An exposed phenylalanine on a strand is the landmark of this site, with aliphatic side chains beside it and charged residues around the rim. It belongs to the target, the sulfur carrier subunit of molybdopterin synthase from Sulfurihydrogenibium. The binder was a nanobody, numbered here sequentially along its chain. All structures and effects came from computation, and none from experiment.

Target: MKVKVLYFSQVKDKVGKNEEEIEFEGKTLKDLVDVLVNKYPHIEDILKRSMFAVNESYETMDYNLQDNDIIAIIPPVSGG

Starting nanobody: EVQLVESGGGLVQAGGSLRLSCVASGITLGDNALAWYRQPPGNERDWVATIYKTYTFYADSVKGRFTVSRDNAKNTLYLQMNSLEPEDTATYYCWDDDHKIWGQGTLVTVSS

In silico complex, binder last:
Amino acid sequence: MKVKVLYFSQVKDKVGKNEEEIEFEGKTLKDLVDVLVNKYPHIEDILKRSMFAVNESYETMDYNLQDNDIIAIIPPVSGG
Amino acid sequence: EVQLVESGGGLVQAGGSLRLSCVASGITLGDNALAWYRQPPGNERDWVATIYKTYTFYADSVKGRFTVSRDNAKNTLYLQMNSLEPEDTATYYCWDDDHKIWGQGTLVTVSS
């Protein structure tokens, strides 16, 4: 399936992109996260602490994705 | 000088509504990734909502009650808060994710 991932905060900085289309074989949000960790191994720890929103809503790792879903990765941010 | 300034906080009864504003100066908000966070008394700062281009995302605790939006002509980010609950009591901060800057915060107190 193909989805769009939106990167924020330190994830955006470490990936070097605001957004990316990811084509992968899988079904769940966890499957997508595994693909991202394989592609960007250096962000694994921050992804484990991040919240994931699919379309407009926070979702858990077992959420079933659909083609063209929009996934926002919301990492923790420190106050100034 | 670059600043984000929140306003619109105050005391409101449960079930009520408030609209928060975050006005930017020294930068143009444009299509930046912008967010609202809140810090309940004695707690850490929690994510509330994000807007990027036309995409919006909400924490589970506020979905269906809060709406994030922006008005680029006024260089302003908004948070419309409906059906407020005492658990929504916090200092609300706006965040520009592209420029990595926080506002000063505006206090919202929801009484039962």

At the outset, the binder's CDR2 lay across the target's Leu6 and Phe8, while CDR3 faced the target's helical Lys12 and Asp13. Each round made substitutions in the best design so far, called the reference.

## Round 1: positions 32 and 57

When glycine in place of Asn32 and tyrosine in place of Phe57 were introduced, the predicted complex was tighter. In CDR1, Asn32 had made no steady contact, and Gly32 only grazed the target's Asn18. In CDR2, the new ring stayed on the target's Leu6, Ala53, Glu56 and Ala72 but traded Asn55 and Ile70 for Phe8 and Ile74. Fuller coverage of this hydrophobic patch may have helped, though neighbouring hydrogen bonds also shifted and neither substitution was tested alone. Both entered the reference.

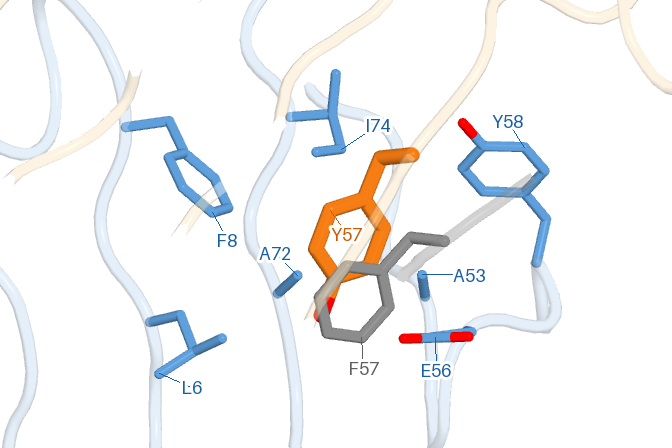
Tyrosine in place of Phe57 near the target's Leu6, Phe8 and Ile74, with the old side chain gray, the new one orange and target residues blue. Dashes in these pictures mark polar contacts in a single prediction; the text goes by what most predictions agree on, which may be fewer bonds.

## Round 2: position 53

Once arginine in place of Lys53 was in CDR2, predicted affinity was essentially unchanged. Both formed a salt bridge with the target's Glu19, so either cation seemed adequate, although arginine also approached the target's like-charged Lys4. Lysine stayed.

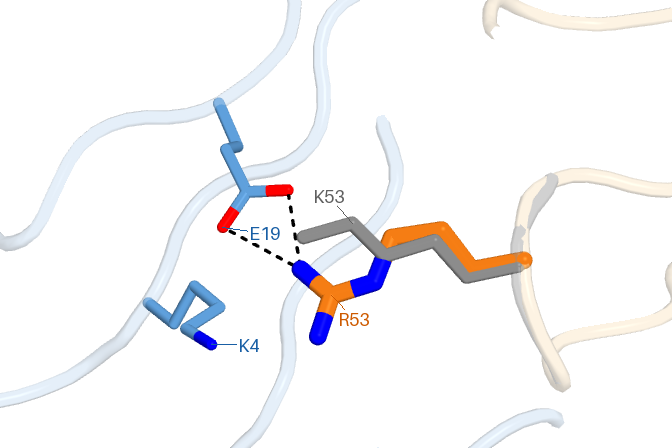
Arginine in place of Lys53, with the target's Lys4 and Glu19.

## Round 3: position 52

Swapping in phenylalanine in place of Tyr52 gave a far weaker binder in the model. This CDR2 ring still packed against the target's Leu6, Phe8 and Asn18, but lost its packing and hydrogen bond with Glu19. Since only a hydroxyl was removed, that bond was probably an important anchor.

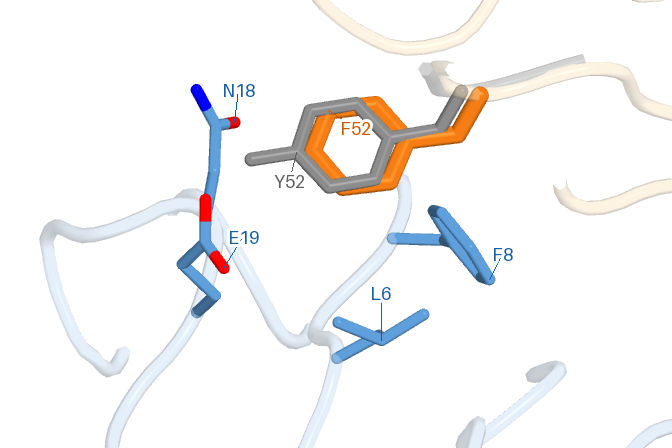
Phenylalanine in place of Tyr52, with the target's Leu6, Phe8, Asn18 and Glu19.

## Round 4: positions 52 and 58

The variant with phenylalanine in place of Tyr52 and methionine in place of Tyr58 lost much predicted strength against the reference. Position 58, in CDR2, kept its backbone hydrogen bond to the target's own Tyr58. Phe52 again lost the target's Glu19, and methionine did not compensate.

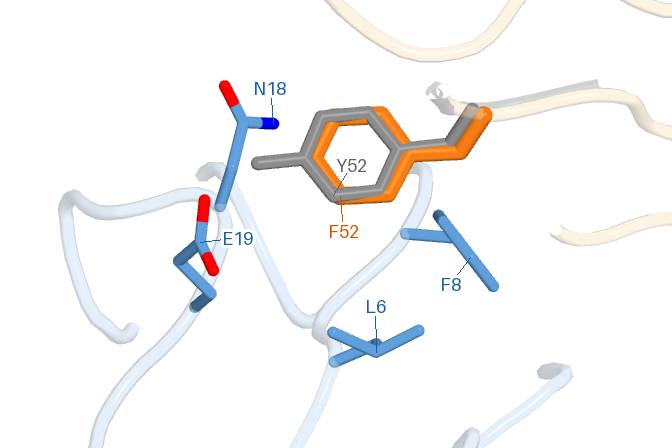
Phenylalanine in place of Tyr52 amid the target's Leu6, Phe8, Asn18 and Glu19.

## Round 5: positions 52 and 98

With serine in place of Tyr52 and lysine in place of Asp98, the modelled complex was far weaker. No reliable binding arrangement emerged, so the explanation is only inference: serine lacks the ring and its reach, and lysine put a positive charge where CDR3 had paired with the target's Lys12.

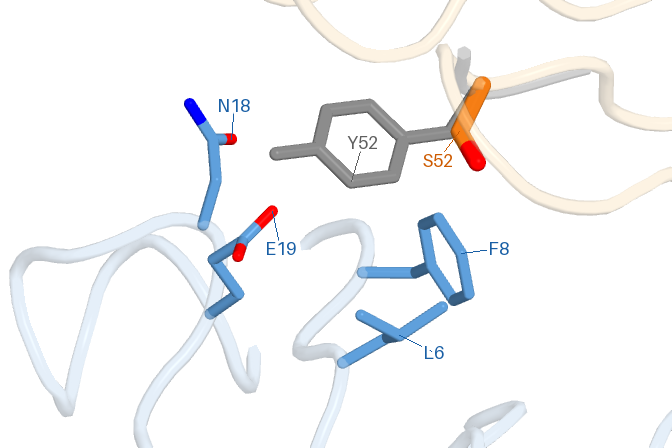
Serine in place of Tyr52, overlaid on the earlier design's pose, with the target's Leu6, Phe8, Asn18 and Glu19.

## Round 6: position 95

Once threonine stood in place of Trp95, computed affinity was lower. In the reference, this CDR3 tryptophan had no lasting target contact, and threonine made none. Direct contacts did not explain the loss, though rearranged hydrogen bonds at the binder's Asp97 suggested that the large ring supported the loop.

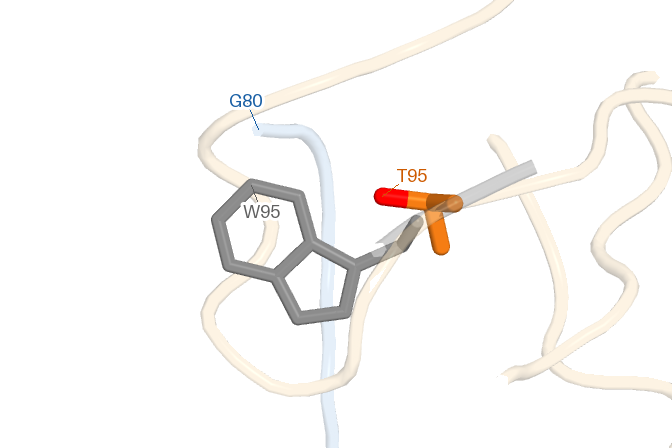
Threonine in place of Trp95, with the target's Gly80.

## Round 7: positions 50 and 52

Putting isoleucine in place of Thr50 and asparagine in place of Tyr52 left a much weaker predicted binder. Both original CDR2 residues had rested on the target's Phe8, and the variant could not be placed with confidence. Losing the tyrosine may have been enough, leaving isoleucine's effect unknown.

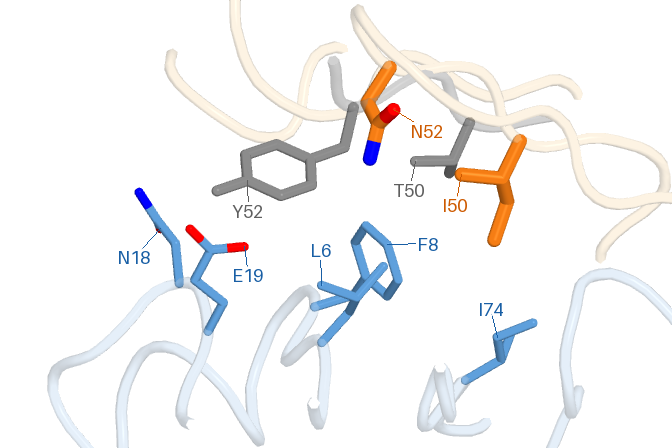
Isoleucine in place of Thr50 and asparagine in place of Tyr52, with the target's Leu6, Phe8, Glu19 and Ile74.

## Round 8: positions 34 and 55

The interaction made with glutamine in place of Leu34 and tryptophan in place of Tyr55 gained predicted strength over the reference. Position 34, in CDR1, made no steady contact either way. In CDR2, Trp55 kept tyrosine's packing on the target's Leu6 and Ile70 and added Glu56. The broader ring plausibly covered more surface, but an indirect effect of glutamine remained possible. Both were carried forward.

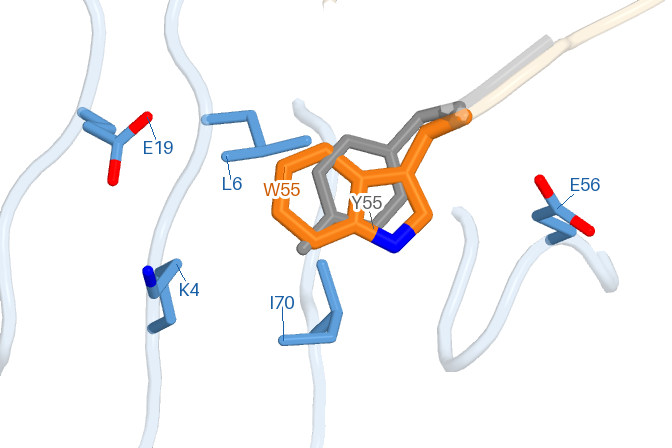
Tryptophan in place of Tyr55, with the target's Leu6, Glu56 and Ile70.

## Round 9: position 98

When glutamate was introduced in place of Asp98, the predicted complex was weaker. The salt bridge to the target's Lys12 survived, so the contacts offered no explanation. Perhaps the longer, more flexible side chain cost more to hold still.

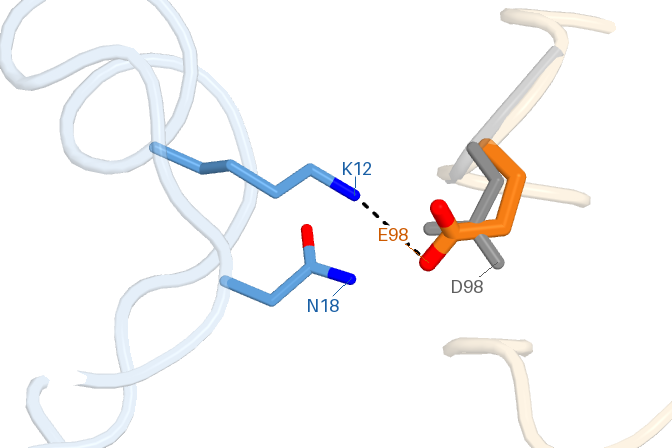
Glutamate in place of Asp98, with the target's Lys12 and Asn18.

## Round 10: positions 56 and 58

With aspartate in place of Thr56 and tryptophan in place of Tyr58, expected affinity was much lower. Both CDR2 positions kept their backbone hydrogen bonds, to the target's Glu56 and Tyr58 respectively, leaving the drop unexplained. Repulsion between the new aspartate and Glu56 was one possibility.

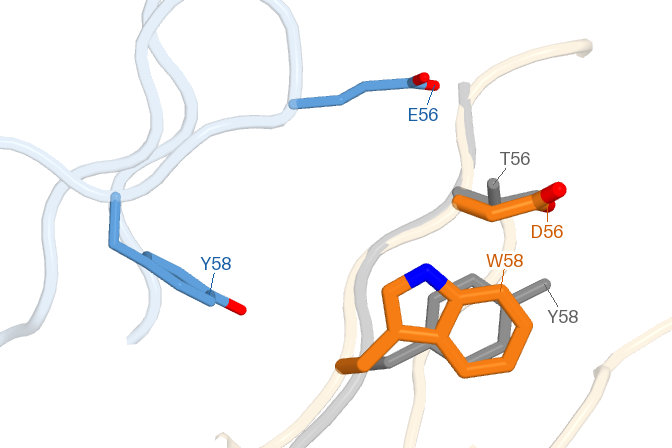
Aspartate in place of Thr56 and tryptophan in place of Tyr58, with the target's Glu56 and Tyr58.

## Round 11: positions 52 and 58

Swapping in phenylalanine in place of Tyr52 and histidine in place of Tyr58 produced a far weaker modelled binder. His58 preserved the backbone bond, while Phe52 lost contact with the target's Glu19. Since phenylalanine alone had been so costly, little could be concluded about histidine.

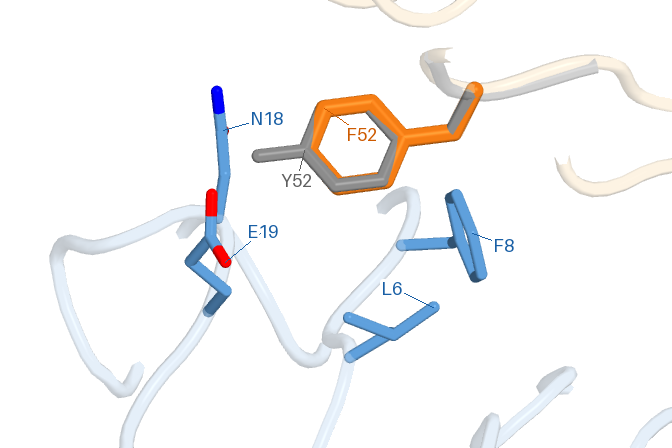
Phenylalanine in place of Tyr52 beside the target's Leu6, Phe8, Asn18 and Glu19.

## Round 12: positions 54 and 98

The variant carrying aspartate in place of Thr54 and serine in place of Asp98 lost predicted strength. Position 54, in CDR2, only brushed the target's Glu56 before and after. Neutral Ser98 gave up the salt bridge and scarcely reached the target's Lys12, a likely contributor, though not isolated.

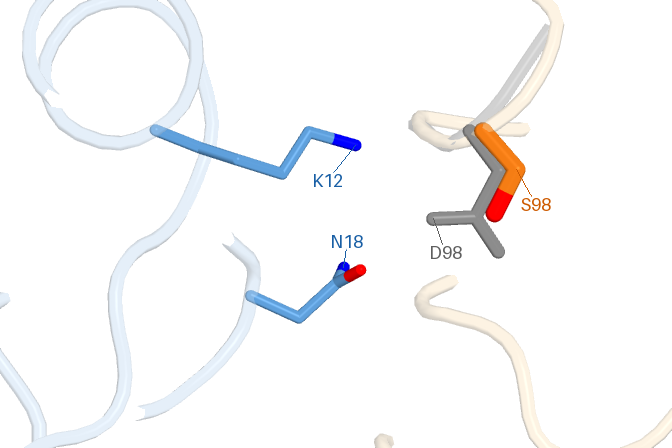
Serine in place of Asp98, with the target's Lys12 and Asn18.

## Round 13: position 97

When leucine was put in place of Asp97, the computed complex was far weaker, with no dependable bound structure. This CDR3 aspartate had hydrogen-bonded to the backbone of the target's Ser9 and formed a salt bridge with Lys12. Leucine's side chain can do neither, which probably explained the result.

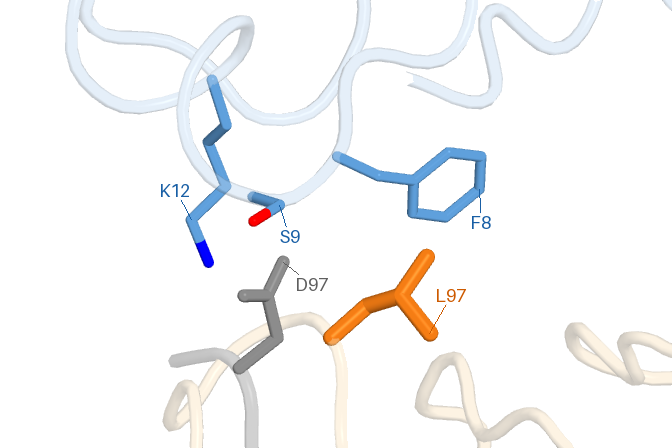
Leucine in place of Asp97, with the target's Phe8, Ser9 and Lys12.

## Round 14: positions 55 and 100

Once leucine in place of Trp55 and glutamate in place of Lys100 were in the sequence, predicted affinity was much lower. The smaller Leu55 touched only the target's Ile70, and the binder's Tyr57 lost its hold on Phe8 and Ile74. In CDR3, a salt bridge with the target's Asp13 became an encounter of like charges. Either substitution could have been responsible.

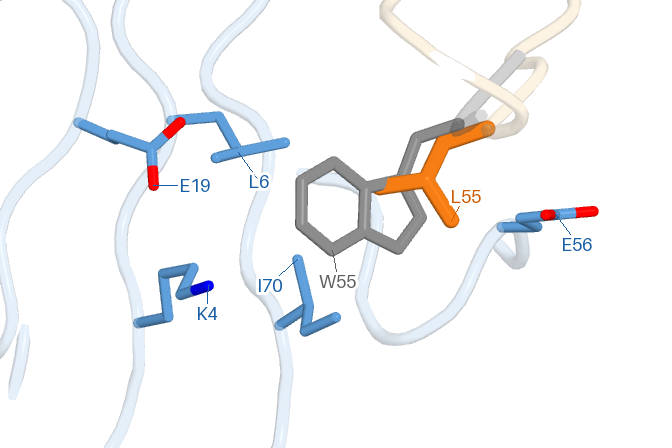
Leucine in place of Trp55, with the target's Leu6, Glu56 and Ile70.

## Round 15: positions 50 and 56

With valine in place of Thr50 and asparagine in place of Thr56, the binder ended up far weaker in the prediction. Val50 still packed on the target's Phe8, but Asn56 lost the backbone hydrogen bond to the target's Glu56, and the binder's Trp55 shifted from Glu56 to Lys4. This edge of CDR2 may have been unsettled, though valine could have shared the blame.

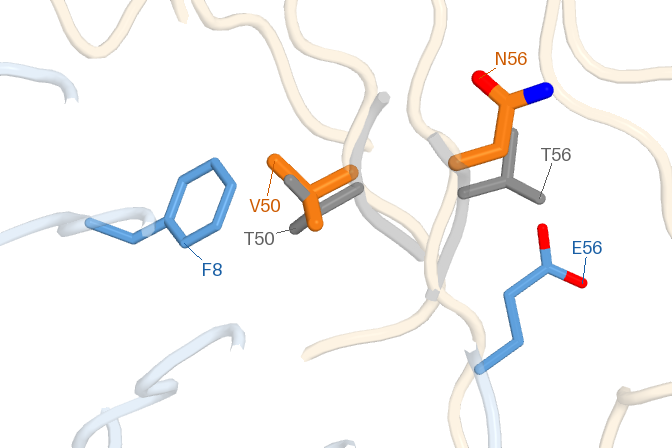
Valine in place of Thr50 and asparagine in place of Thr56, with the target's Phe8 and Glu56.

## Round 16: position 33

The interaction made with aspartate in place of Ala33 gained modelled strength over the reference. This CDR1 position still packed on the target's Phe8 and now also formed a salt bridge with Lys12. The added charge pair apparently outweighed the loss of two hydrogen bonds at the binder's Asp97 and of Trp47's packing on the target's Met51. Asp33 was kept.

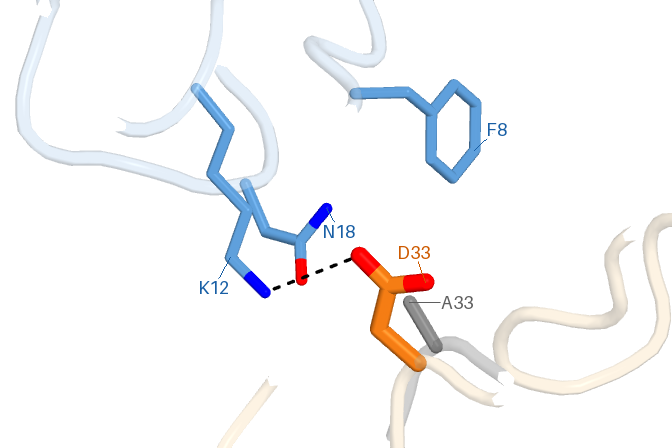
Aspartate in place of Ala33, with the target's Phe8, Lys12 and Asn18.

## Round 17: positions 33 and 57

When glutamate in place of Asp33 and phenylalanine in place of Tyr57 were introduced, the predicted complex was weaker. Glu33 kept both target contacts and added a hydrogen bond to Ser9's backbone, while Phe57 lost its packing on the target's Leu6. That loss may have mattered, but the two effects could not be separated.

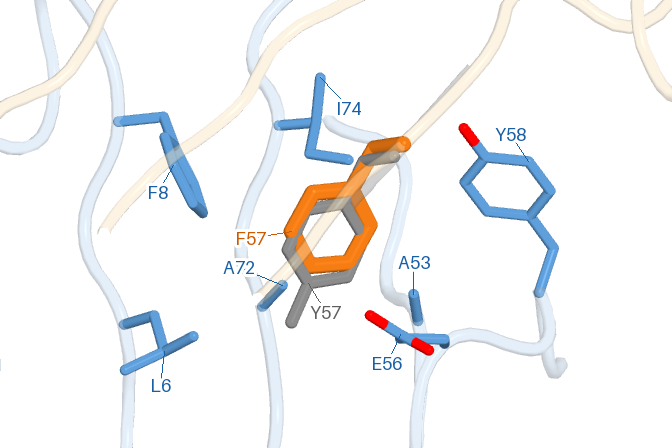
Phenylalanine in place of Tyr57, with the target's Leu6, Phe8, Ala72 and Ile74.

## What the predictions favored

The best design came from round 16 and carried Gly32, Asp33, Gln34, Trp55 and Tyr57. It had a confidently modelled interface and was predicted to bind far better than the start.

Final nanobody: EVQLVESGGGLVQAGGSLRLSCVASGITLGDGDQAWYRQPPGNERDWVATIYKTWTYYADSVKGRFTVSRDNAKNTLYLQMNSLEPEDTATYYCWDDDHKIWGQGTLVTVSS

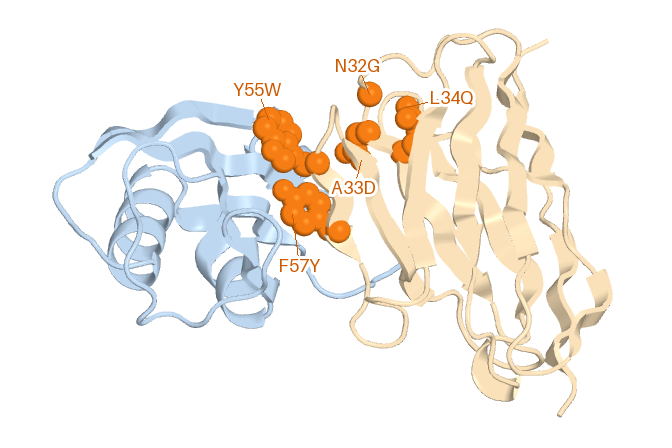
The whole final complex, with the target pale blue, the binder pale orange and side chains that differ from the start as orange spheres.

The predictions favored aromatic CDR2 side chains over the target's hydrophobic patch around Leu6 and Phe8. The clearest case was tyrosine at binder position 52, whose hydroxyl reached the target's Glu19. Trp55 and Tyr57 were also preferred, on evidence from paired substitutions. At the rim, the models favored complementary charges: aspartates at binder positions 33, 97 and 98 for the target's Lys12, a cation at 53 for Glu19, and probably Lys100 for Asp13.

The predictions argued against removing the Tyr52 hydroxyl, making position 97 hydrophobic, lengthening Asp98 or shrinking Trp95, despite its lack of steady contact. Less certainly, they discouraged replacing Thr50 or Thr56 and placing acids opposite the target's Asp13 or Glu56.